# Mutating a nanobody against a DUF190 domain-containing protein

The target is a DUF190 domain-containing protein from an Alphaproteobacteria bacterium, and the starting design is a 116-residue nanobody.

Target sequence: MQIPGEATRLRIHIGANDTFEREPLVDAIIARARAAGLAGATAWRGITGFGAASHIHRVELVLSHDLPVVIELIDDADRIEAFLPVVQQMIGTGLVTRDTVTVLRYGAITEEKREEE

Starting design: EVQLQASGGGLVQAGGSLRLSCAASRSIANAAFMGWYRQAPGKQRELVASIYSDGFKAYPDSVKGRFAISRDNAENTVYLQMNSLKPEDTAVYYCNTWRAGGPDFWGQGTQVTVSS

This is the structural model for those sequences.
Amino acid sequence: MQIPGEATRLRIHIGANDTFEREPLVDAIIARARAAGLAGATAWRGITGFGAASHIHRVELVLSHDLPVVIELIDDADRIEAFLPVVQQMIGTGLVTRDTVTVLRYGAITEEKREEE
Amino acid sequence: EVQLQASGGGLVQAGGSLRLSCAASRSIANAAFMGWYRQAPGKQRELVASIYSDGFKAYPDSVKGRFAISRDNAENTVYLQMNSLKPEDTAVYYCNTWRAGGPDFWGQGTQVTVSS
């Protein structure tokens, strides 16, 4: 990844209780991103939200205890594009968004500089 | 530096099968990614199969269920098994690899032609 330079940011919106092959889906996606050598991955949990079905059914309302989680991946556009089929195979439904960011700093600091931070 | 050599293309009838090979000049055991791309005339290059360092495999919907990627670390080779071939699969096929934090390496293409 070239620094400074353009990169692609992918955001994957899933439920906190979603699973893949009997493990938490968030953990499975992070593990796959790491195995793919992607530059970085971060997940955070939302306090509240709703998905693509903008109406609330009683069953969906009961399932709303399943808080939203967002996974953010950043890397070169071609590596994010190659990872999209992985995401598609792992998630059933969910919002996936992509945009362009400028990376100003990544992995170029010395251990001395890193320790100061 | 890694040099990649793709081979195994050719002419095949619709419904037929081909197996492509991508031989690497050095060990692929620590590759983060090995992938097959194809490009038809006048079209953009598209990924058709990938295998990651943990063995996870992924395919776009256009070939899922028909194509299968595999790797043989002892032979430093990645394979693409293509079944139930269609005329729209006609393209030059390329293989590609990278390591975490490293540059991309591309092979020369191999032509696949599927006749009706």
């Amino acid at each position: 990844m070239q620094i400074p330079g353009e990169a692609t940011r992918l955001r994957i919106h899933i439920g906190a209780n979603d699973t893949f092959e009997r493990e938490p889906l968030v953990d499975a996606i992070i593990a796959r991103a790491r195995a793919a050598g992607l530059a970085g991955a971060t997940a955070w949990r939302g306090i509240t939200g709703f998905g693509a079905a903008s109406h609330i059914h009683r069953v969906e309302l009961v399932l709303s205890h399943d808080l939203p989680v967002v996974i953010e991946l950043i890397d070169d556009a071609d590596r994010i594009e190659a990872f999209l089929p992985v995401v598609q195979q792992m998630i059933g439904t969910g919002l996936v968004t992509r945009d362009t960011v400028t990376v100003l700093r990544y992995g170029a600091i010395t251990e001395e500089k890193r320790e100061e931070e | 530096e890694v040099q990649l050599q793709a081979s195994g293309g050719g002419l095949v009838q619709a419904g037929g099968s081909l197996r492509l090979s991508c031989a690497a000049s050095r060990s692929i055991a620590n590759a983060a990614f090995m992938g097959w791309y194809r490009q038809a005339p006048g079209k953009q290059r598209e990924l058709v199969a990938s295998i990651y360092s943990d063995g996870f495999k992924a395919y776009p919907d256009s070939v899922k269920g028909r194509f299968a990627i595999s790797r043989d670390n002892a032979e430093n080779t990645v394979y693409l098994q293509m079944n139930s071939l269609k005329p729209e699969d006609t393209a030059v096929y390329y293989c590609n690899t990278w390591r975490a934090g490293g540059p991309d390496f591309w092979g020369q293409g191999t032509q696949v032609t599927v006749s009706s």

All structures and binding effects here are model predictions, so experiments might show something different. Numbering runs sequentially along each chain and follows no antibody scheme.

The nanobody sits on a largely helical face of the target. In CDR2, Y52 lies against target A36, F83 and V86, F56 against target F20, R32 and V86, and A58 against target P85 and V86. Binder D54 forms a salt bridge with target R32, while the backbones of binder K57 and Y59 hydrogen-bond to target Q89.

From CDR1, A32 and F33 touch target A36 and A82, respectively. In CDR3, W98, G102 and D104 gather around target R79.

## K57V and D104N

Together, K57V and D104N are predicted to leave the nanobody neither more nor less potent at binding the target. Binder position 57 reaches target Q89 through its backbone, so valine keeps that hydrogen bond.

Binder N104 gives up the salt bridge with target R79, but replaces a like-charge encounter with target D78 with a hydrogen bond. These effects may cancel. The starting design stays.

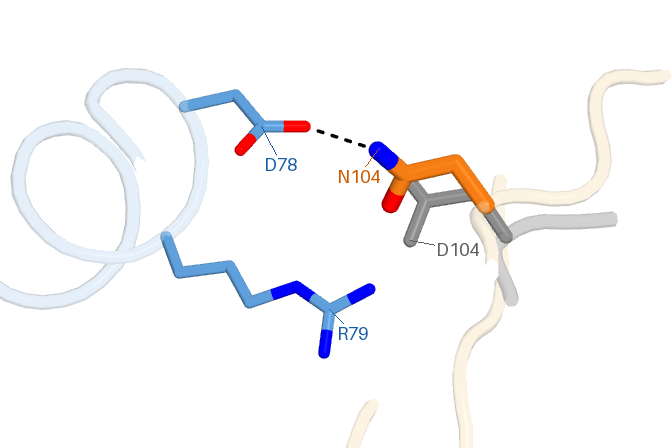
D104N beside target D78 and R79, with the old side chain gray, the new one orange and target residues blue. The close-ups each come from a single predicted structure, whose polar contacts are dashed; the text goes by what most predictions agree on, which may be fewer bonds.

## Y52L and W98V

When it comes to Y52L with W98V, predicted binding gets far better. Binder L52 loses tyrosine's contact with target F83 and its hydrogen bond to the target A82 backbone, but keeps target A36 and V86 and adds R32 and A35. Next door, binder S53 gains a backbone-to-backbone hydrogen bond with target A35.

Binder V98 still touches target R79. The smaller leucine may let CDR2 settle against the helix, although this pair cannot separate the two effects. The mutant becomes the best design so far.

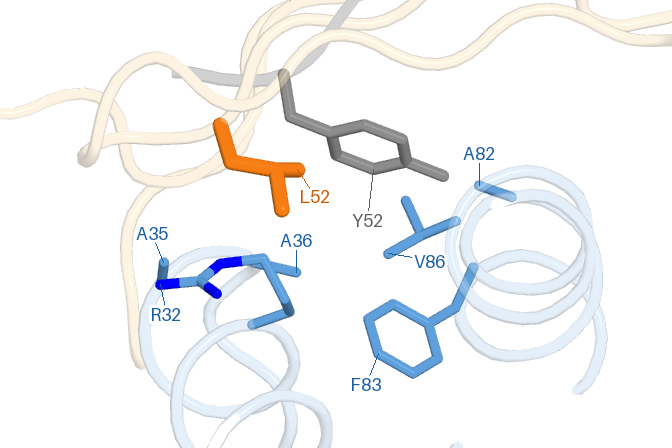
Y52L among target R32, A35, A36, A82, F83 and V86.

## F56L and V98Q

One would expect the F56L, V98Q mutant to bind far more weakly than the best design so far. The binder's F56 ring spans target F20, R32, V86 and M90, whereas leucine reaches only R32. Binder S53 also loses its new backbone bond.

Since binder Q98 still meets target R79, uncovering the hydrophobic patch is the likelier cause. Neither mutation is kept.

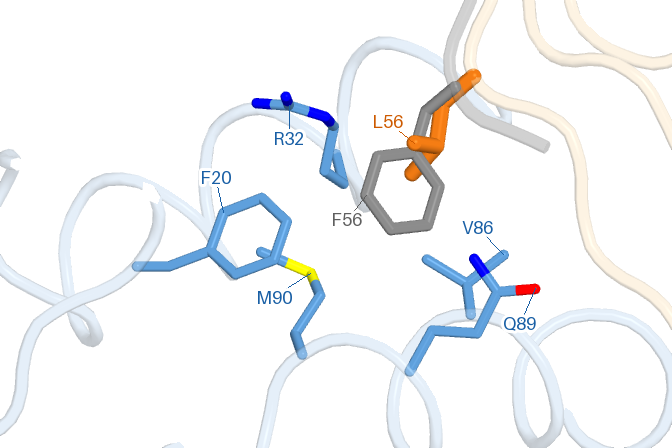
F56L with target F20, R32, V86, Q89 and M90.

## F33V and A58Y

For the F33V, A58Y mutant, we'd expect binding far weaker than that of the best design so far. Binder position 33 switches from target A82 to A36. Binder Y58 stays on target P85 and V86, but binder L47, L52 and K57 lose their links to target A82, V86 and Q89, respectively.

A bulky ring in alanine's place may wedge the surfaces apart, and removing the binder's F33 ring could also matter. Both mutations are dropped.

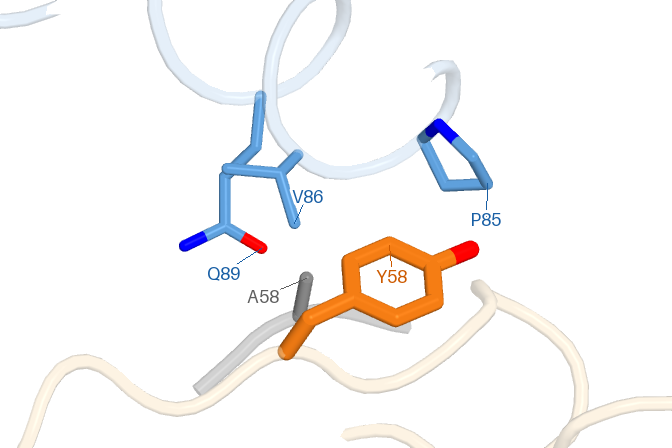
A58Y beside target P85, V86 and Q89.

## N30G and V98W

N30G and V98W render the nanobody more potent at binding, according to the prediction. The restored tryptophan keeps valine's contact with target R79, reaches target A82 and hydrogen-bonds to the target A36 backbone. Binder A32 also regains its contact with target A36.

An indole offers a broad face and an NH donor, both of which valine lacks. Binder position 30 makes no lasting contact before or after, though glycine could help by changing the loop's shape. Both mutations join Y52L in the best design so far.

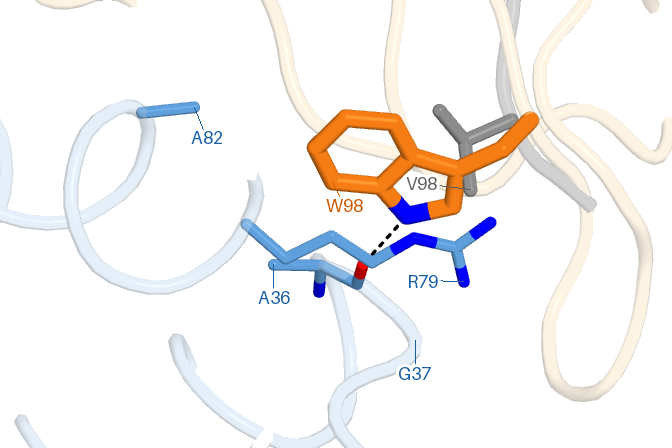
V98W with target A36, G37, R79 and A82.

## A32V and Y59H

With A32V and Y59H, predicted binding gets worse. Binder V32 touches target G37 as well as A36, and binder H59 keeps the backbone bond to target Q89. The binder's framework residue K64 loses its contact with that glutamine.

These small changes do not clearly explain the decline, and the mutant is set aside.

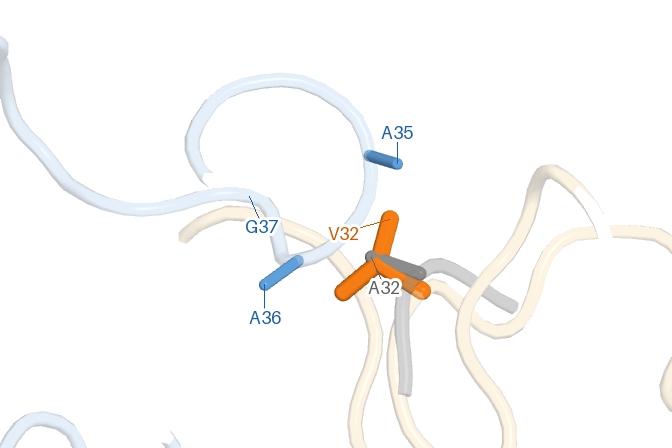
A32V beside target A35, A36 and G37.

## F56Y and D104E

One would expect the F56Y, D104E mutant to bind about as tightly as the best design so far. Binder Y56 still covers target F20, R32 and V86, trading the M90 contact for a hydrogen bond to target Q89. An aromatic ring seems to preserve most of the fit.

Binder E104 stays near target D78 but lacks the bridge to target R79, and binder L52 slips off target V86. Neither mutation is carried forward.

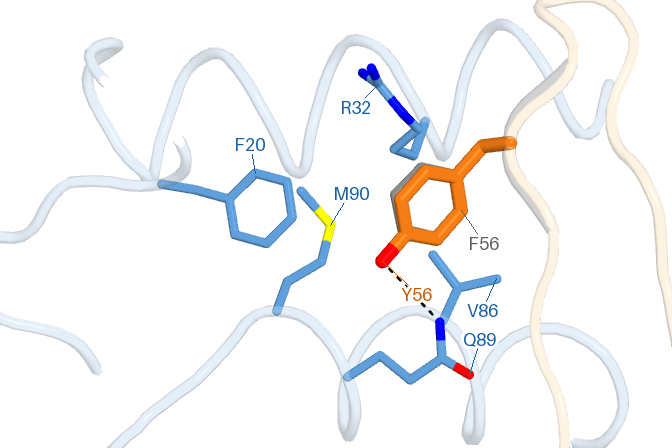
F56Y among target F20, R32, V86, Q89 and M90.

## D54T and A58I

For D54T with A58I, we'd expect far weaker binding than for the best design so far. The mutant cannot be placed reliably on the target, so its contacts are unknown.

Threonine lacks the charge that paired binder D54 with target R32, and isoleucine may crowd target P85 and V86. Either could be responsible, and both are discarded.

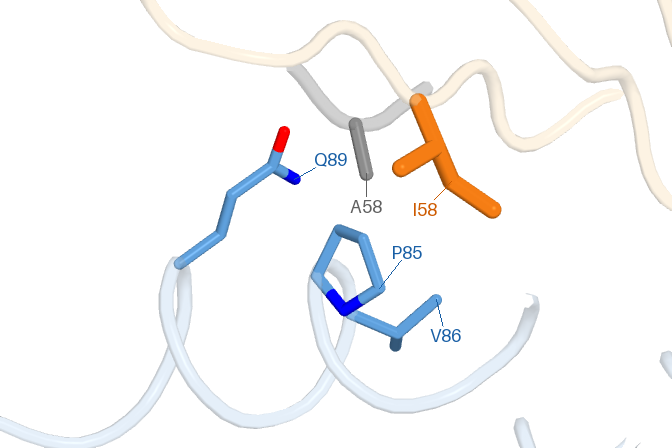
A58I with target P85, V86 and Q89.

## G101A and D104E

G101A and D104E leave predicted binding potency about the same. Binder position 101 only grazes target G37, with or without the added methyl group.

Binder E104 again loses the salt bridge to target R79 while remaining near the negative target D78, which suggests that this bridge contributes little. The best design so far is unchanged.

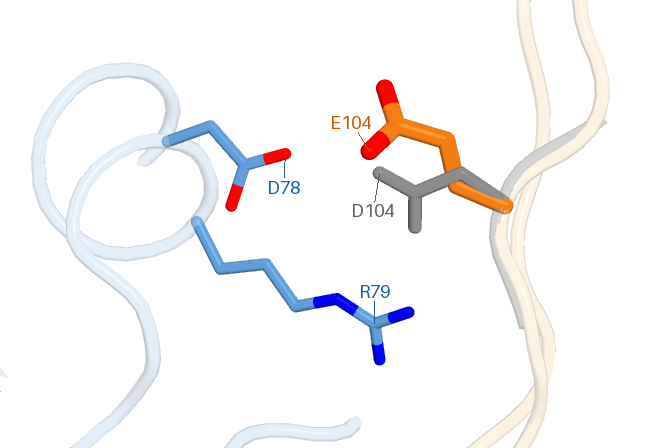
D104E beside target D78 and R79.

## W98Q and G101Y

When it comes to W98Q and G101Y, modelled binding gets worse. Binder Q98 still lies against target R79, but loses target A82 and the hydrogen bond to the target A36 backbone. Binder Y101 finds no stable partner.

A new backbone bond from binder R99 to target R79 apparently does not compensate. Flexible glutamine probably fills this site less well than a ring does. Neither mutation is kept.

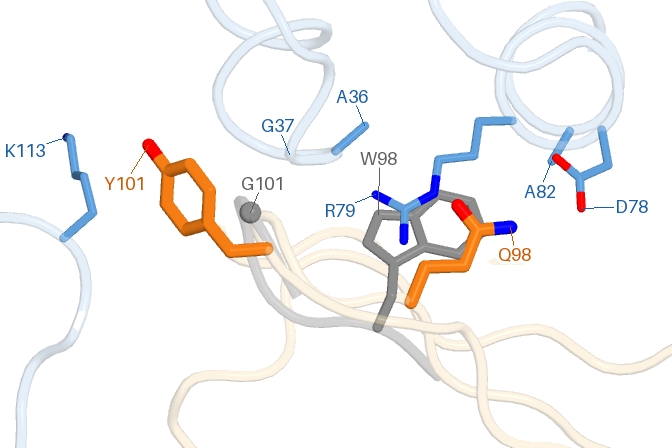
W98Q and G101Y with target A36, G37, D78, R79, A82 and K113.

## R26L and F33P

One would expect the R26L, F33P mutant to bind far more weakly than the best design so far. Binder position 26 has no persistent contact in either form, while binder P33 touches target A36 instead of A82.

The nanobody shifts, separating its A32 from target A36 and its W98 from target A82. Proline removes an aromatic ring and constrains the backbone, and either change might unseat these neighbors. The mutant is dropped.

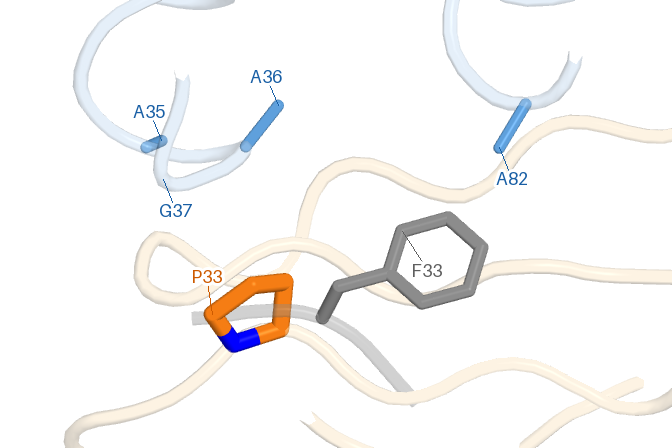
F33P near target A35, A36, G37 and A82.

## L52K and R99Y

For the L52K, R99Y mutant, we'd expect binding to fall far below that of the best design so far. No dependable bound arrangement emerges, leaving only the old contacts as a guide.

Binder L52 nestles among target R32, A35, A36 and V86, where lysine would bring a positive charge onto a mostly nonpolar surface beside an arginine. That seems costlier than replacing binder R99, which merely brushes target R79 and E117. Neither mutation is retained.

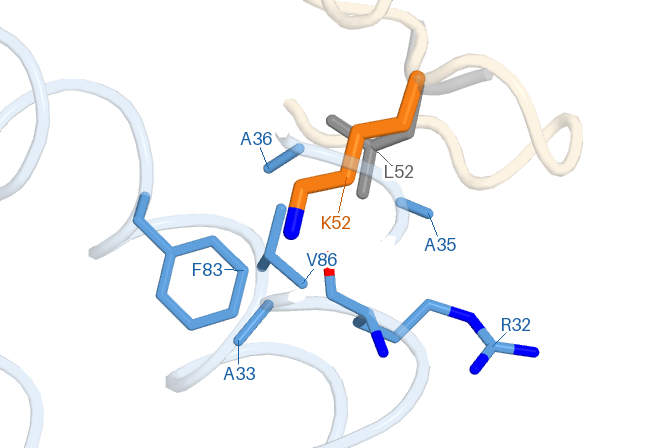
L52K, laid onto the earlier design's pose, with target R32, A33, A35, A36, F83 and V86.

## Y59Q and W98Y

Y59Q and W98Y are predicted to make the nanobody neither more nor less potent at binding. Binder Q59 preserves the backbone bond to target Q89. Binder Y98 loses target A82 but keeps target R79 and the bond to the target A36 backbone, so another aromatic donor appears able to stand in for tryptophan.

Binder K64 leaves target Q89 here too, suggesting that this contact is dispensable. The best design so far stays.

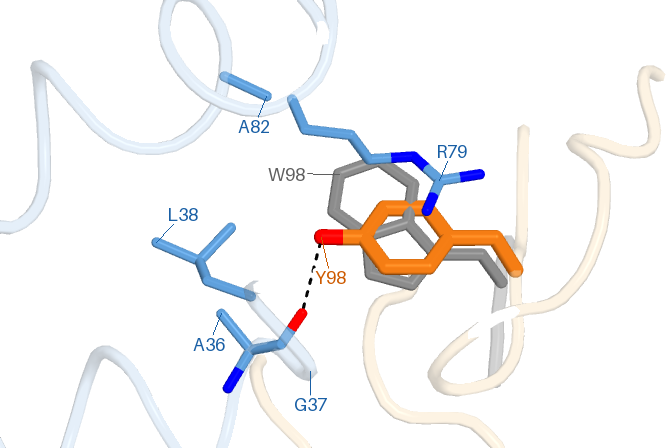
W98Y with target A36, G37, L38, R79 and A82.

## L52F and Y59R

With L52F and Y59R, computed binding gets far worse. Binder F52 keeps target A36 and V86 but loses R32 and A35, and binder S53 loses its backbone-to-backbone bond with target A35. This echoes the starting tyrosine, suggesting that a ring fits here less well than leucine.

Binder R59 adds a hydrogen bond to target Q89, while binder L47 and K64 lose target P85 and Q89, respectively. Both mutations are dropped.

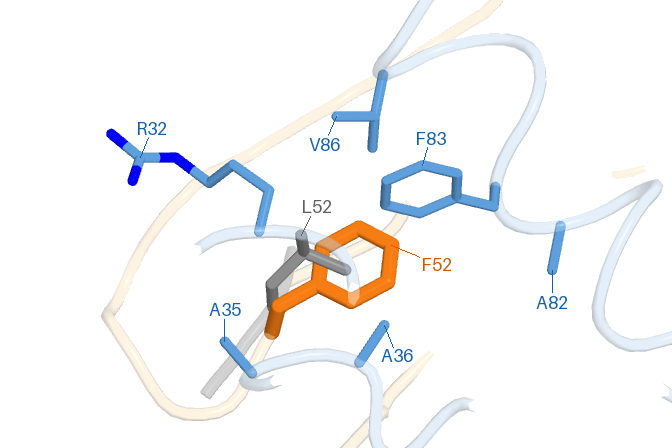
L52F among target R32, A35, A36, A82, F83 and V86.

## D54N and F56P

One would expect D54N with F56P to bind far more weakly than the best design so far. Binder N54 still touches target A35 but, being neutral, cannot form the salt bridge with target R32. Binder P56 retains only target R32, abandoning F20, V86 and M90.

Backbone bonds from binder S53 and Y59 also disappear, perhaps because proline distorts CDR2. The mutant is set aside.

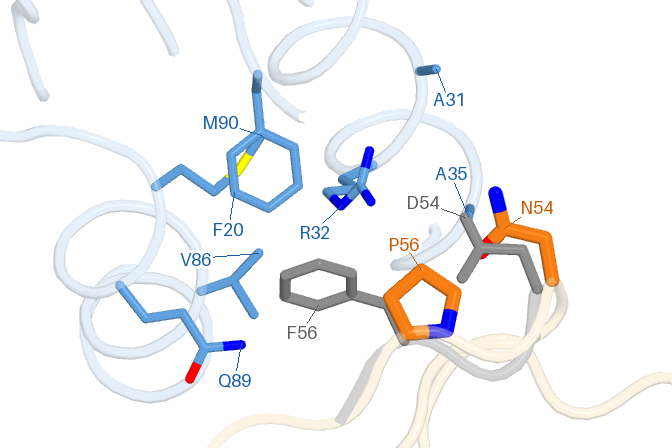
F56P and D54N with target F20, A31, R32, A35, V86, Q89 and M90.

## F56D and Y59F

For the F56D, Y59F mutant, we'd expect far weaker binding than for the best design so far. Binder D56 gains a salt bridge with target R32 but leaves target F20, V86 and M90. The nanobody moves and its L52 loses target V86, although its F59 keeps the backbone bond to target Q89.

An added charge pair seems a poor exchange for hydrophobic coverage. Neither mutation is kept.

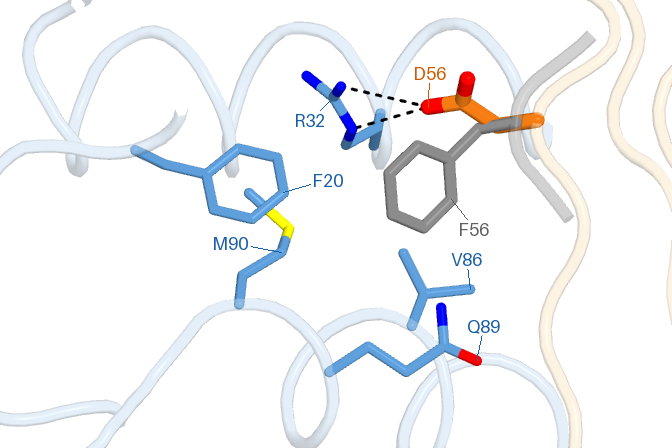
F56D with target F20, R32, V86, Q89 and M90.

## A29S and A58V

A29S and A58V are predicted to render the nanobody less potent at binding. Binder position 29 has no regular target partner either way. Binder V58 still rests on target P85 and V86, but binder L47 loses target A82 and binder K64 loses target Q89.

As with tyrosine and isoleucine, extra bulk at binder position 58 may hold the surfaces apart. This mutant is also dropped.

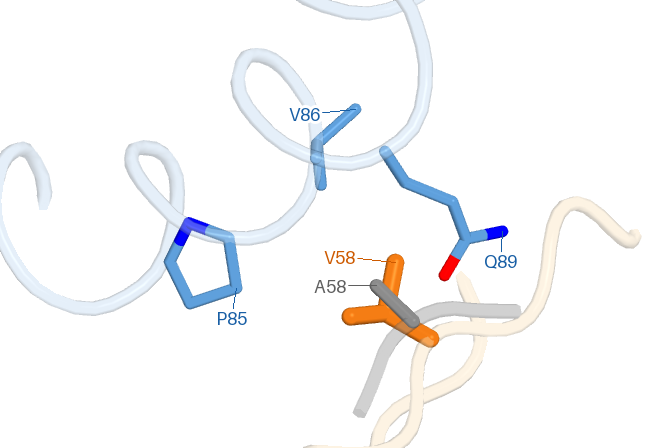
A58V beside target P85, V86 and Q89.

## The design with N30G and Y52L

The best design overall carries N30G and Y52L, with binder position 98 back at its original tryptophan. It is predicted to bind far better than the start, and its interface is modelled with confidence.

Final design: EVQLQASGGGLVQAGGSLRLSCAASRSIAGAAFMGWYRQAPGKQRELVASILSDGFKAYPDSVKGRFAISRDNAENTVYLQMNSLKPEDTAVYYCNTWRAGGPDFWGQGTQVTVSS

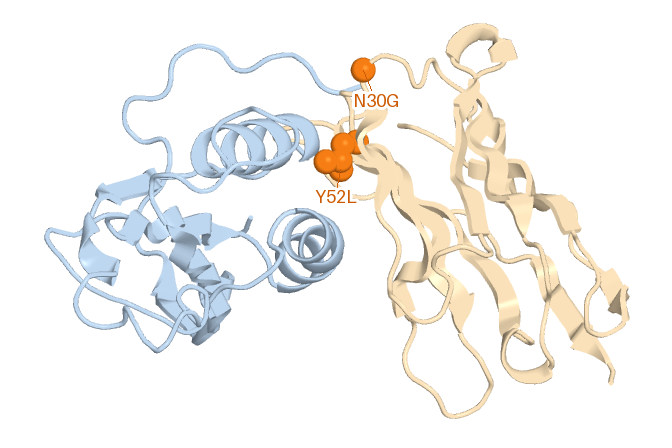
The whole final complex, with the target pale blue, the binder pale orange and side chains that differ from the start as orange spheres.

## What this target wants from a binder

Because the mutations come in pairs, preferences at single positions are inferences. In CDR2, the predictions favor leucine at 52 against target R32, A35, A36 and V86, and an aromatic ring at 56 over the patch around target F20 and V86. They also favor keeping aspartate at 54 opposite target R32, and a small alanine at 58 against target P85 and V86.

Elsewhere in the binder, they favor phenylalanine at 33 beside target A82, and an aromatic hydrogen-bond donor at 98 that meets target R79 and the A36 backbone. Binder positions 57 and 59 hold target Q89 through their backbones and tolerate some substitution, as does position 104 near target D78 and R79.

The binder changes to avoid, by these predictions, are a ring or positive charge at 52, loss of the charge at 54, added bulk at 58, and loss of the aromatic ring at 33, 56 or, probably, 98.